The target is a CSD domain-containing protein from Phytoplasma.

Target sequence: MSNNTKSISAFEGIVKWNAIDKGYGFIKSVKPMGEVLFNQIAEEFSIDETEIEQFINEREKLEDDLFFHCNSIVVGNEEAALSHYQEIKYKVLKENDRVRFFIKLVKGREQACYIKKED

Starting binder sequence: SNREKKEERLEELIDEAGFLIYKNEIMNEDKPLSPKTSRILDESFEIYDELAEDEDREMREYLNQ

Co-folded model of the target and the binder:
């Protein structure tokens, strides 16, 4: 039974641009980077596995740029856990930064979620 | 609560903005946003800032009691 534990594709990409004055941007060069177990995602981001069921494994058009909102950016420290809405989130991503994220589908449209800047 | 209502509104605006951007194919910086999409993004950012200010105020009040 090779698929007894649920997993979902993680993605990587490059920040195309980030409109910090409006709190949104786009990611380019999106590609899958492997699968992550639901329980690992749930633990890392402190979310319910039912939320992860909205994530997708494959994009409809692989070459498309990918929308993100600053609310989807995760900064990985205790300050991010204590303060959910911080100025650093909308300013942390800059053009050409490498990012890792998941993709969810909302009303038939893709958006990046749980976006972390790669070191 | 007021916070929960703001958070629900923020999520709705993010999802609607994402939908409109893909529908209108505004995938590059050369093409201006429609007035509707721009207003939705502006409102989402205003709510984000309000939530940030609310969190900051609540933290200061907690530490100062």
């Amino acid at each position: 039974m090779s698929n007894n534990t649920k997993s979902i594709s993680a993605f990587e990409g490059i920040v195309k641009w980030n409109a910090i004055d409006k709190g949104y941007g786009f990611i380019k060069s999106v590609k899958p980077m492997g699968e992550v177990l639901f329980n690992q995602i749930a633990e890392e981001f402190s979310i319910d596995e039912t939320e992860i069921e909205q994530f997708i494994n494959e994009r409809e058009k692989l070459e498309d740029d990918l929308f993100f909102h600053c609310n989807s950016i995760v900064v990985g420290n205790e300050e991010a856990a204590l303060s959910h809405y911080q100025e650093i989130k909308y300013k942390v991503l800059k053009e050409n930064d490498r990012v890792r994220f998941f993709i969810k589908l909302v009303k038939g449209r893709e958006q990046a979620c749980y976006i972390k800047k790669e070191d | 609560s007021n916070r929960e209502k703001k958070e629900e509104r923020l999520e709705e605006l993010i999802d609607e903005a994402g939908f409109l951007i893909y529908k209108n194919e505004i995938m590059n910086e050369d093409k201006p946003l429609s007035p509707k999409t721009s207003r939705i993004l502006d409102e989402s950012f205003e709510i984000y800032d309000e939530l940030a200010e609310d969190e900051d105020r609540e933290m200061r009040e907690y530490l100062n009691q």

Every structure and binding effect described here is predicted by computation, not measured.

## Trial 1

How does p.Glu11Lys/p.Asp15Asn/p.Tyr22Ile compare with the starting binder?

Prediction: It is a far poorer predicted binder. Originally, binder Tyr22 rests against target Arg109, binder Asp15 hydrogen-bonds to target Gln111, and binder Glu11 has no steady partner. The variant cannot be placed reliably, so contacts do not reveal which replacement matters. The start remains the running best.

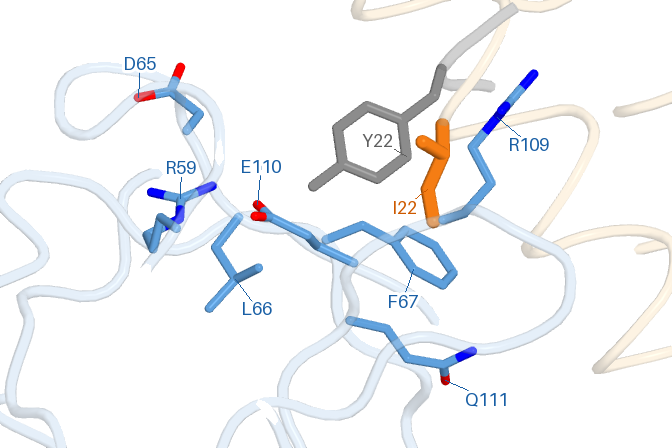
Binder p.Tyr22Ile is shown near target Phe67 and Arg109, with the old side chain gray, the new one orange and target residues blue. In every panel, a dashed line is a polar contact in that particular model; the description keeps to bonds found in a majority of the models.

## Trial 2

What does p.Ile26Met/p.Met27Tyr/p.Leu41Val do?

Prediction: It is predicted to weaken binding and is dropped. In the binder's loop, Met27 touches target Phe26, Asp64 and Asp65, and its backbone hydrogen-bonds to target Lys16. The stiffer tyrosine only grazes Asp64, which may contribute to the decline. Binder Val41 preserves the contact with target Tyr24, while binder position 26 stays peripheral.

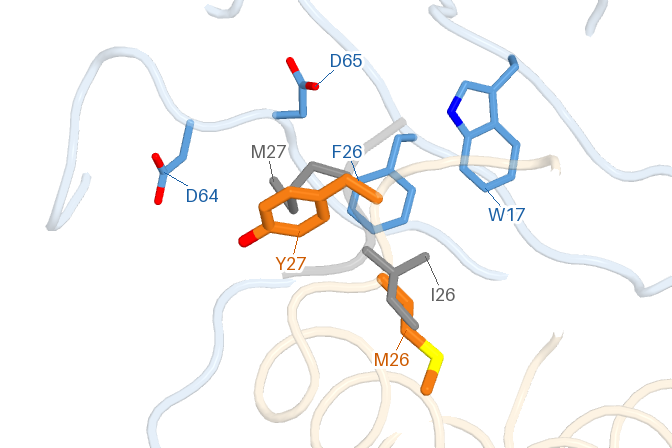
Binder p.Ile26Met/p.Met27Tyr appears with target Trp17, Phe26, Asp64 and Asp65.

## Trial 3

How does p.Ile14Val/p.Asp15Ile fare in the binder's first helix?

Prediction: A poorer predicted binder results, leaving the running best unchanged. Binder Ile14 lies against target His69 and Asn71, and valine shortens its reach. Isoleucine at binder position 15 cannot form a side-chain hydrogen bond to target Gln111. Either loss could matter, but the variant's placement is uncertain.

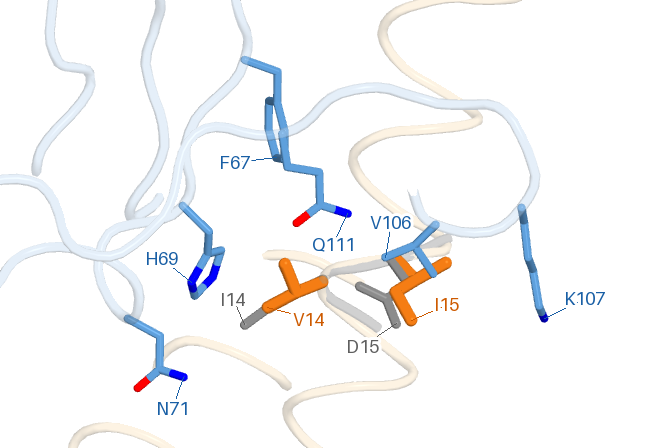
Binder p.Ile14Val/p.Asp15Ile appears with target His69, Asn71, Val106 and Gln111.

## Trial 4

What follows from p.Lys23Ile/p.Tyr48Lys?

Prediction: The pair is predicted to weaken binding greatly and is discarded. Binder Lys23 only brushes target Arg109, but Tyr48, in the binder's second helix, nestles among target Cys70, Asn71, Tyr85 and Tyr90. No dependable complex emerges, though putting a charge in that largely nonpolar patch is plausibly costly.

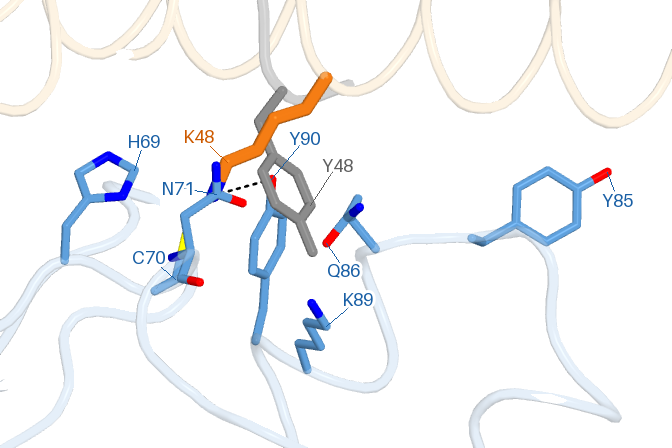
Binder p.Tyr48Lys is drawn with target Cys70, Asn71, Tyr85 and Tyr90.

## Trial 5

Where does p.Leu10Val/p.Tyr48Phe/p.Ala52Gln rank?

Prediction: This is a much poorer predicted binder and is not kept. Phenylalanine lacks the hydroxyl that lets binder Tyr48 hydrogen-bond to the backbone of target Gln86. Glutamine may crowd target Tyr85 where the small binder Ala52 fits, while binder Leu10 has only faint contacts to lose. Without a reliable structure, the cause stays open.

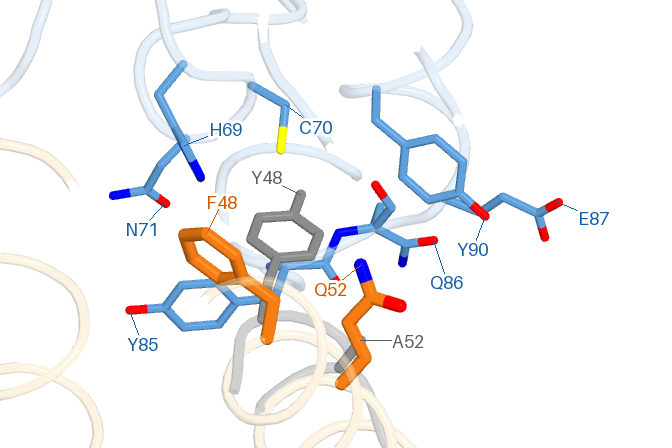
Binder p.Tyr48Phe/p.Ala52Gln is overlaid on the earlier pose beside target Tyr85, Gln86 and Tyr90.

## Trial 6

What is the effect of p.Asp15His/p.Leu33Thr?

Prediction: Binding is predicted to weaken sharply, so the running best stands. Histidine brings a ring to where binder Asp15 meets target Val106 and Gln111. Threonine offers less nonpolar surface than binder Leu33 presents to target Tyr24. Both are possible causes, as the new contacts cannot be modelled confidently.

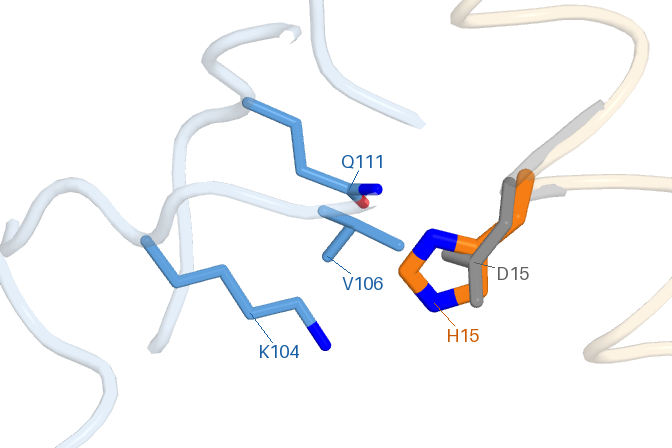
Binder p.Asp15His is overlaid on the earlier pose beside target Lys104, Val106 and Gln111.

## Trial 7

How does the design respond to p.Tyr22Glu/p.Leu33Gly?

Prediction: It becomes a poorer predicted binder, and neither replacement stays. Binder Glu22 still touches target Arg109 but sits near target Asp64, where like charges probably repel. Glycine gives up the contact between binder Leu33 and target Tyr24. The salt bridge from binder Asp42 to target Lys22 also disappears.

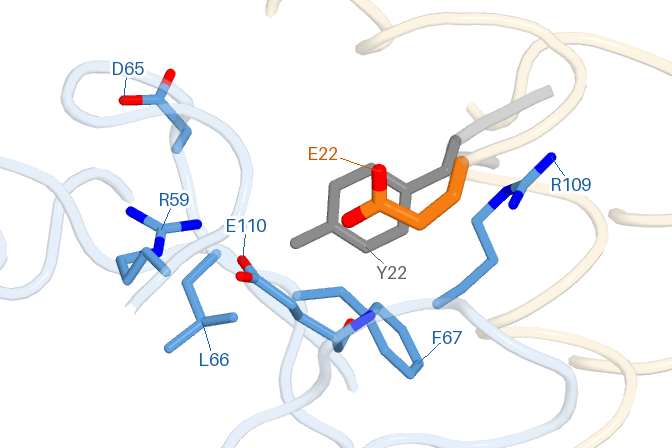
Binder p.Tyr22Glu is shown with target Asp65, Arg109 and Glu110.

## Trial 8

What happens with p.Phe45Met/p.Tyr48Met/p.Asp56Glu?

Prediction: This is a far better predicted binder and becomes the running best. Binder Met45 retains contact with target Lys22, Gly23 and Cys70. Binder Met48 keeps target Cys70, Asn71 and Tyr85 and adds Ile88, although both positions lose target Tyr90. Flexible methionines may fit this surface better than rigid rings.

Binder Glu56 only skims target Gln86. Elsewhere, binder Glu11 gains a salt bridge to target Lys104, and binder Glu55 a hydrogen bond to the Gln86 backbone. No replacement can be credited alone.

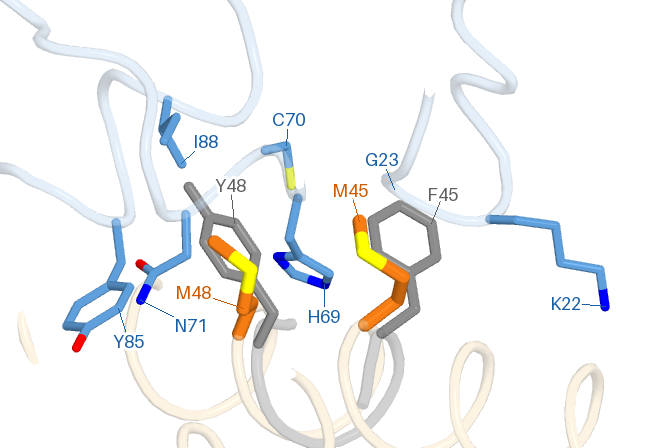
Binder p.Phe45Met/p.Tyr48Met appears with target Lys22, Cys70, Tyr85 and Ile88.

## Trial 9

How does p.Arg3Met/p.Asp15Asn compare with the running best?

Prediction: It is predicted to strengthen binding, and both replacements carry forward. Like aspartate, binder Asn15 touches target Val106 and hydrogen-bonds to target Gln111, now without a charge. Binder Arg3 grazes target Tyr85, whereas methionine finds no steady partner here. These contacts do not explain the gain.

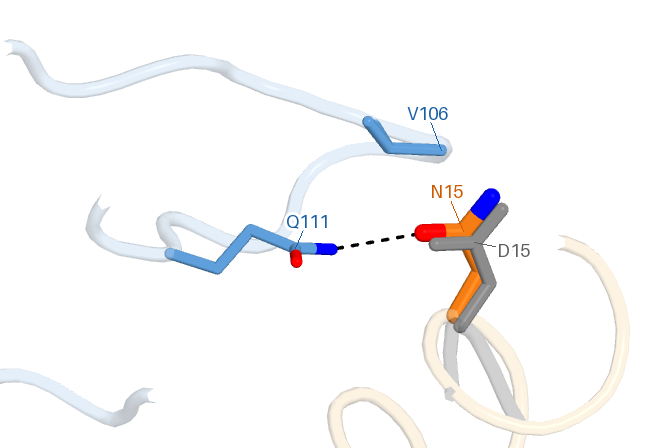
Binder p.Asp15Asn is drawn with target Val106 and Gln111.

## Trial 10

What does p.Phe19Asp/p.Glu29Lys do?

Prediction: Predicted binding is about unchanged, and the running best stays. Binder Lys29 still leans on target Trp17 and adds a salt bridge to target Glu95. Binder Asp19, however, loses most of phenylalanine's contact with target Arg109. The effects may cancel, or both may be small.

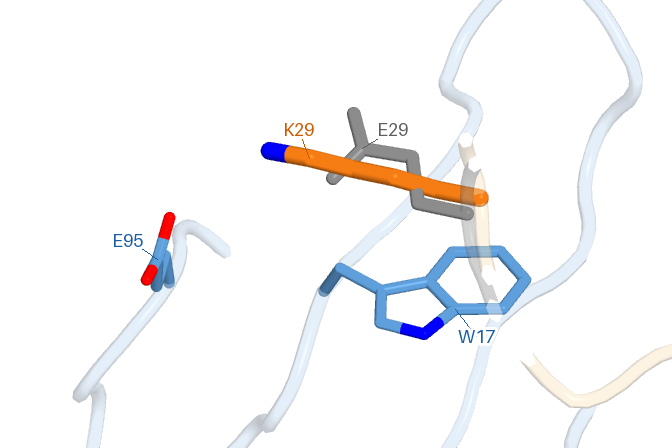
Binder p.Glu29Lys is shown with target Trp17 and Glu95.

## Trial 11

Where does p.Ile21Val/p.Leu41Pro rank?

Prediction: It is set aside as a far poorer predicted binder. Binder Ile21 covers target Tyr24, Phe26 and Phe67, and binder Leu41 meets target Lys22 and Tyr24. The variant has no trustworthy placement, but valine may cover less of the aromatic surface, and proline probably distorts the binder's second helix.

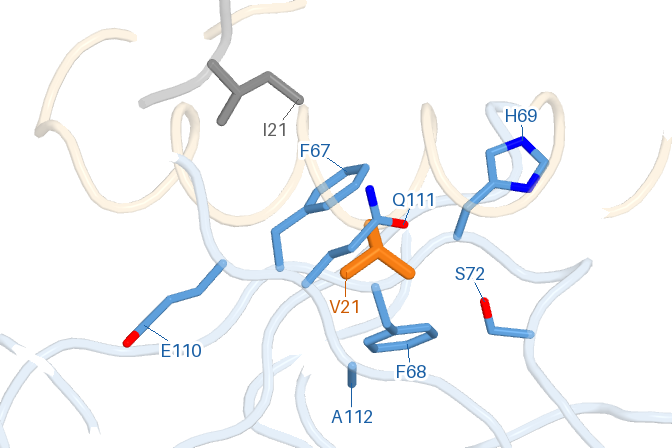
Binder p.Ile21Val is overlaid on the earlier pose with target Phe67 and His69.

## Trial 12

What comes of p.Leu10Phe/p.Leu41Ala/p.Glu55Asn?

Prediction: These replacements are predicted to weaken binding greatly and are dropped. Binder Glu55 hydrogen-bonds to the backbone of target His84, Tyr85 and Gln86, which the shorter, neutral asparagine may fail to do. Alanine trims binder Leu41, and phenylalanine enlarges binder Leu10 beside target Asn71. An uncertain complex leaves their contributions unresolved.

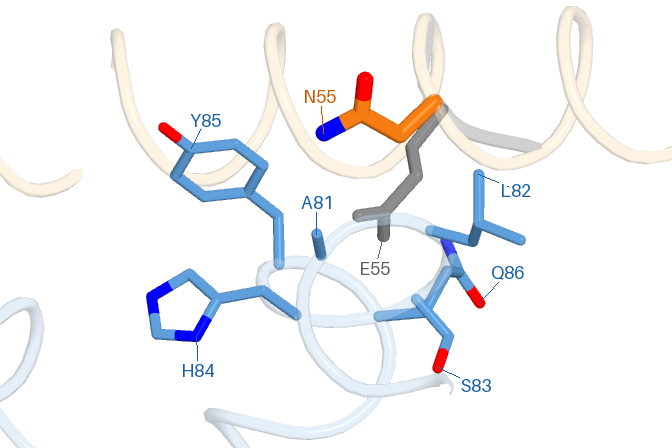
Binder p.Glu55Asn is overlaid on the earlier pose beside target His84, Tyr85 and Gln86.

## Trial 13

How does p.Leu10Arg/p.Glu53Arg fare?

Prediction: The running best holds against this much poorer predicted binder. Binder Leu10 sits against target Asn71, while binder Glu53 hardly reaches target Gln86. A long, charged arginine may fit badly in leucine's place, though no reliable structure confirms it.

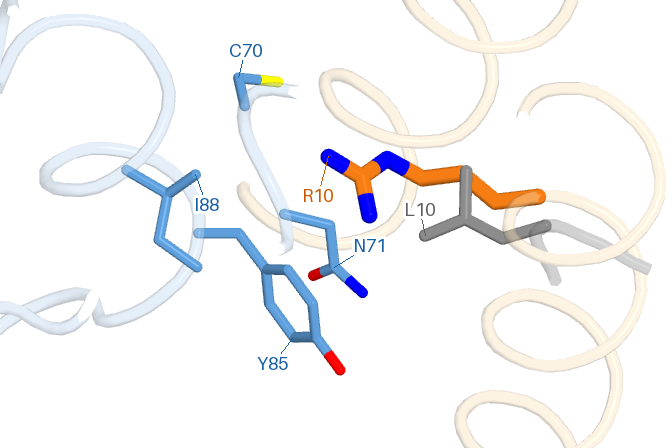
Binder p.Leu10Arg appears with target Cys70, Asn71, Tyr85 and Ile88.

## Trial 14

What is the effect of p.Asn28Tyr/p.Leu41Asn?

Prediction: Binding is predicted to weaken severely, and the pair is discarded. Binder Asn28 only brushes target Lys16 and Trp17, whereas binder Leu41 lies against target Lys22 and Tyr24. Polar asparagine may be a poor substitute for that leucine, but the variant's own contacts are unknown.

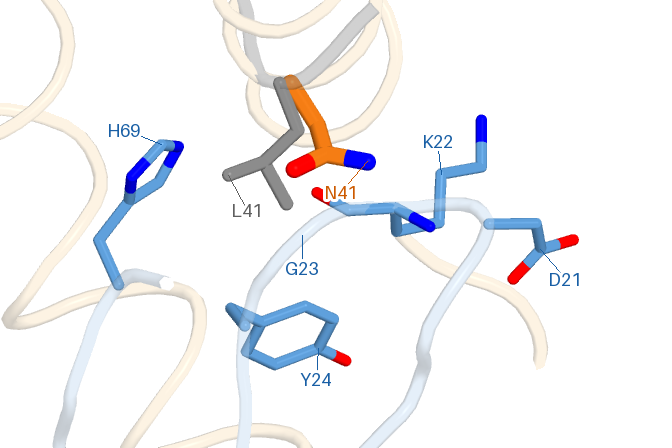
Binder p.Leu41Asn is overlaid on the earlier pose beside target Lys22 and Tyr24.

## Trial 15

What follows from p.Gly18Trp/p.Asn28Asp?

Prediction: A better predicted binder results and becomes the running best. Gly18, in the binder's first helix, scarcely reaches target Phe67. Tryptophan spreads across target Phe26, Phe67 and Arg109 and hydrogen-bonds to the backbone of target Glu110. Nearby, binder Ile14 gains contact with Phe67 as binder Ile21 loses it.

Binder position 28 remains marginal. Filling the space over the aromatic patch is therefore a plausible explanation, although tryptophan is not tested alone.

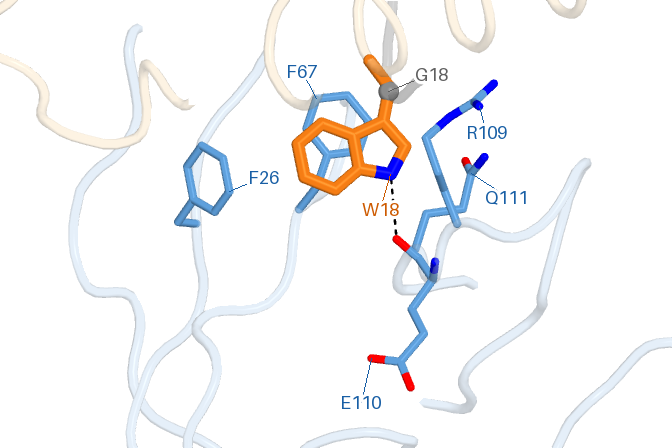
Binder p.Gly18Trp is drawn with target Phe26, Phe67, Arg109 and Glu110.

## Trial 16

What happens with p.Glu25Gly/p.Asp28Asn?

Prediction: It is a comparable predicted binder and is not adopted. Binder position 25 has no steady target contact with either side chain, and the restored binder Asn28 only grazes target Trp17. This suggests that both loop positions matter little and that binder Trp18 accounts for the preceding gain.

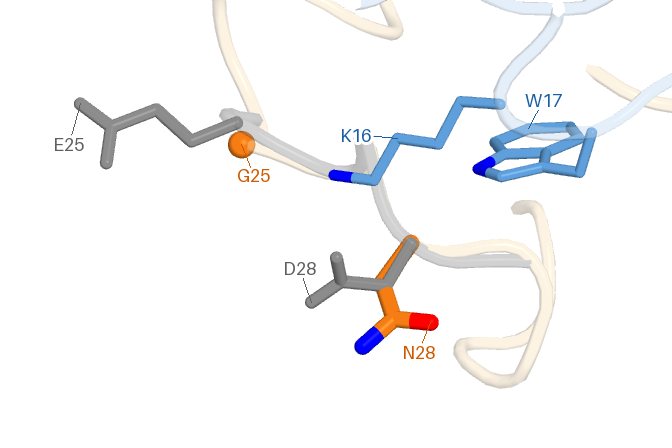
Binder p.Glu25Gly/p.Asp28Asn appears with target Lys16 and Trp17.

## What the target wants

The best design overall is that of trial 15, a far better predicted binder than the start. It carries p.Arg3Met/p.Asp15Asn/p.Gly18Trp/p.Asn28Asp/p.Phe45Met/p.Tyr48Met/p.Asp56Glu.

Final binder sequence: SNMEKKEERLEELINEAWFLIYKNEIMDEDKPLSPKTSRILDESMEIMDELAEDEEREMREYLNQ

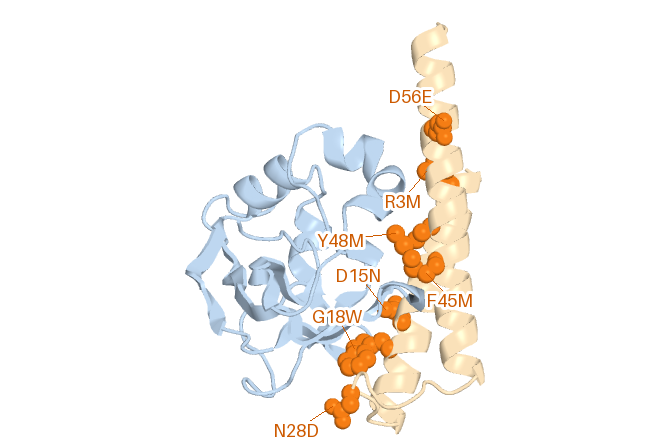
The final complex shows the target in pale blue and the binder in pale orange, with side chains that differ from the start as orange spheres.

The predictions favor nonpolar cover for the target's aromatic strands: binder Trp18 over target Phe26 and Phe67, binder Ile14 over target Phe67 and His69, and binder Ile21, Leu33 and Leu41 around target Tyr24. They also favor flexible methionines at binder positions 45 and 48, beside target Cys70.

Polar contacts complete the modelled interface. Binder Asn15 hydrogen-bonds to target Gln111, and binder Glu55 to the target backbone from His84 to Gln86. Binder Glu11 and Asp42 pair with target Lys104 and Lys22, respectively.

The predictions disfavor variants with a positive charge at binder position 10 or 48, an acid at 22, shorter side chains at 33 or 55, or a small, polar or helix-breaking residue at 41. Because the replacements come in groups, each of these preferences is an inference.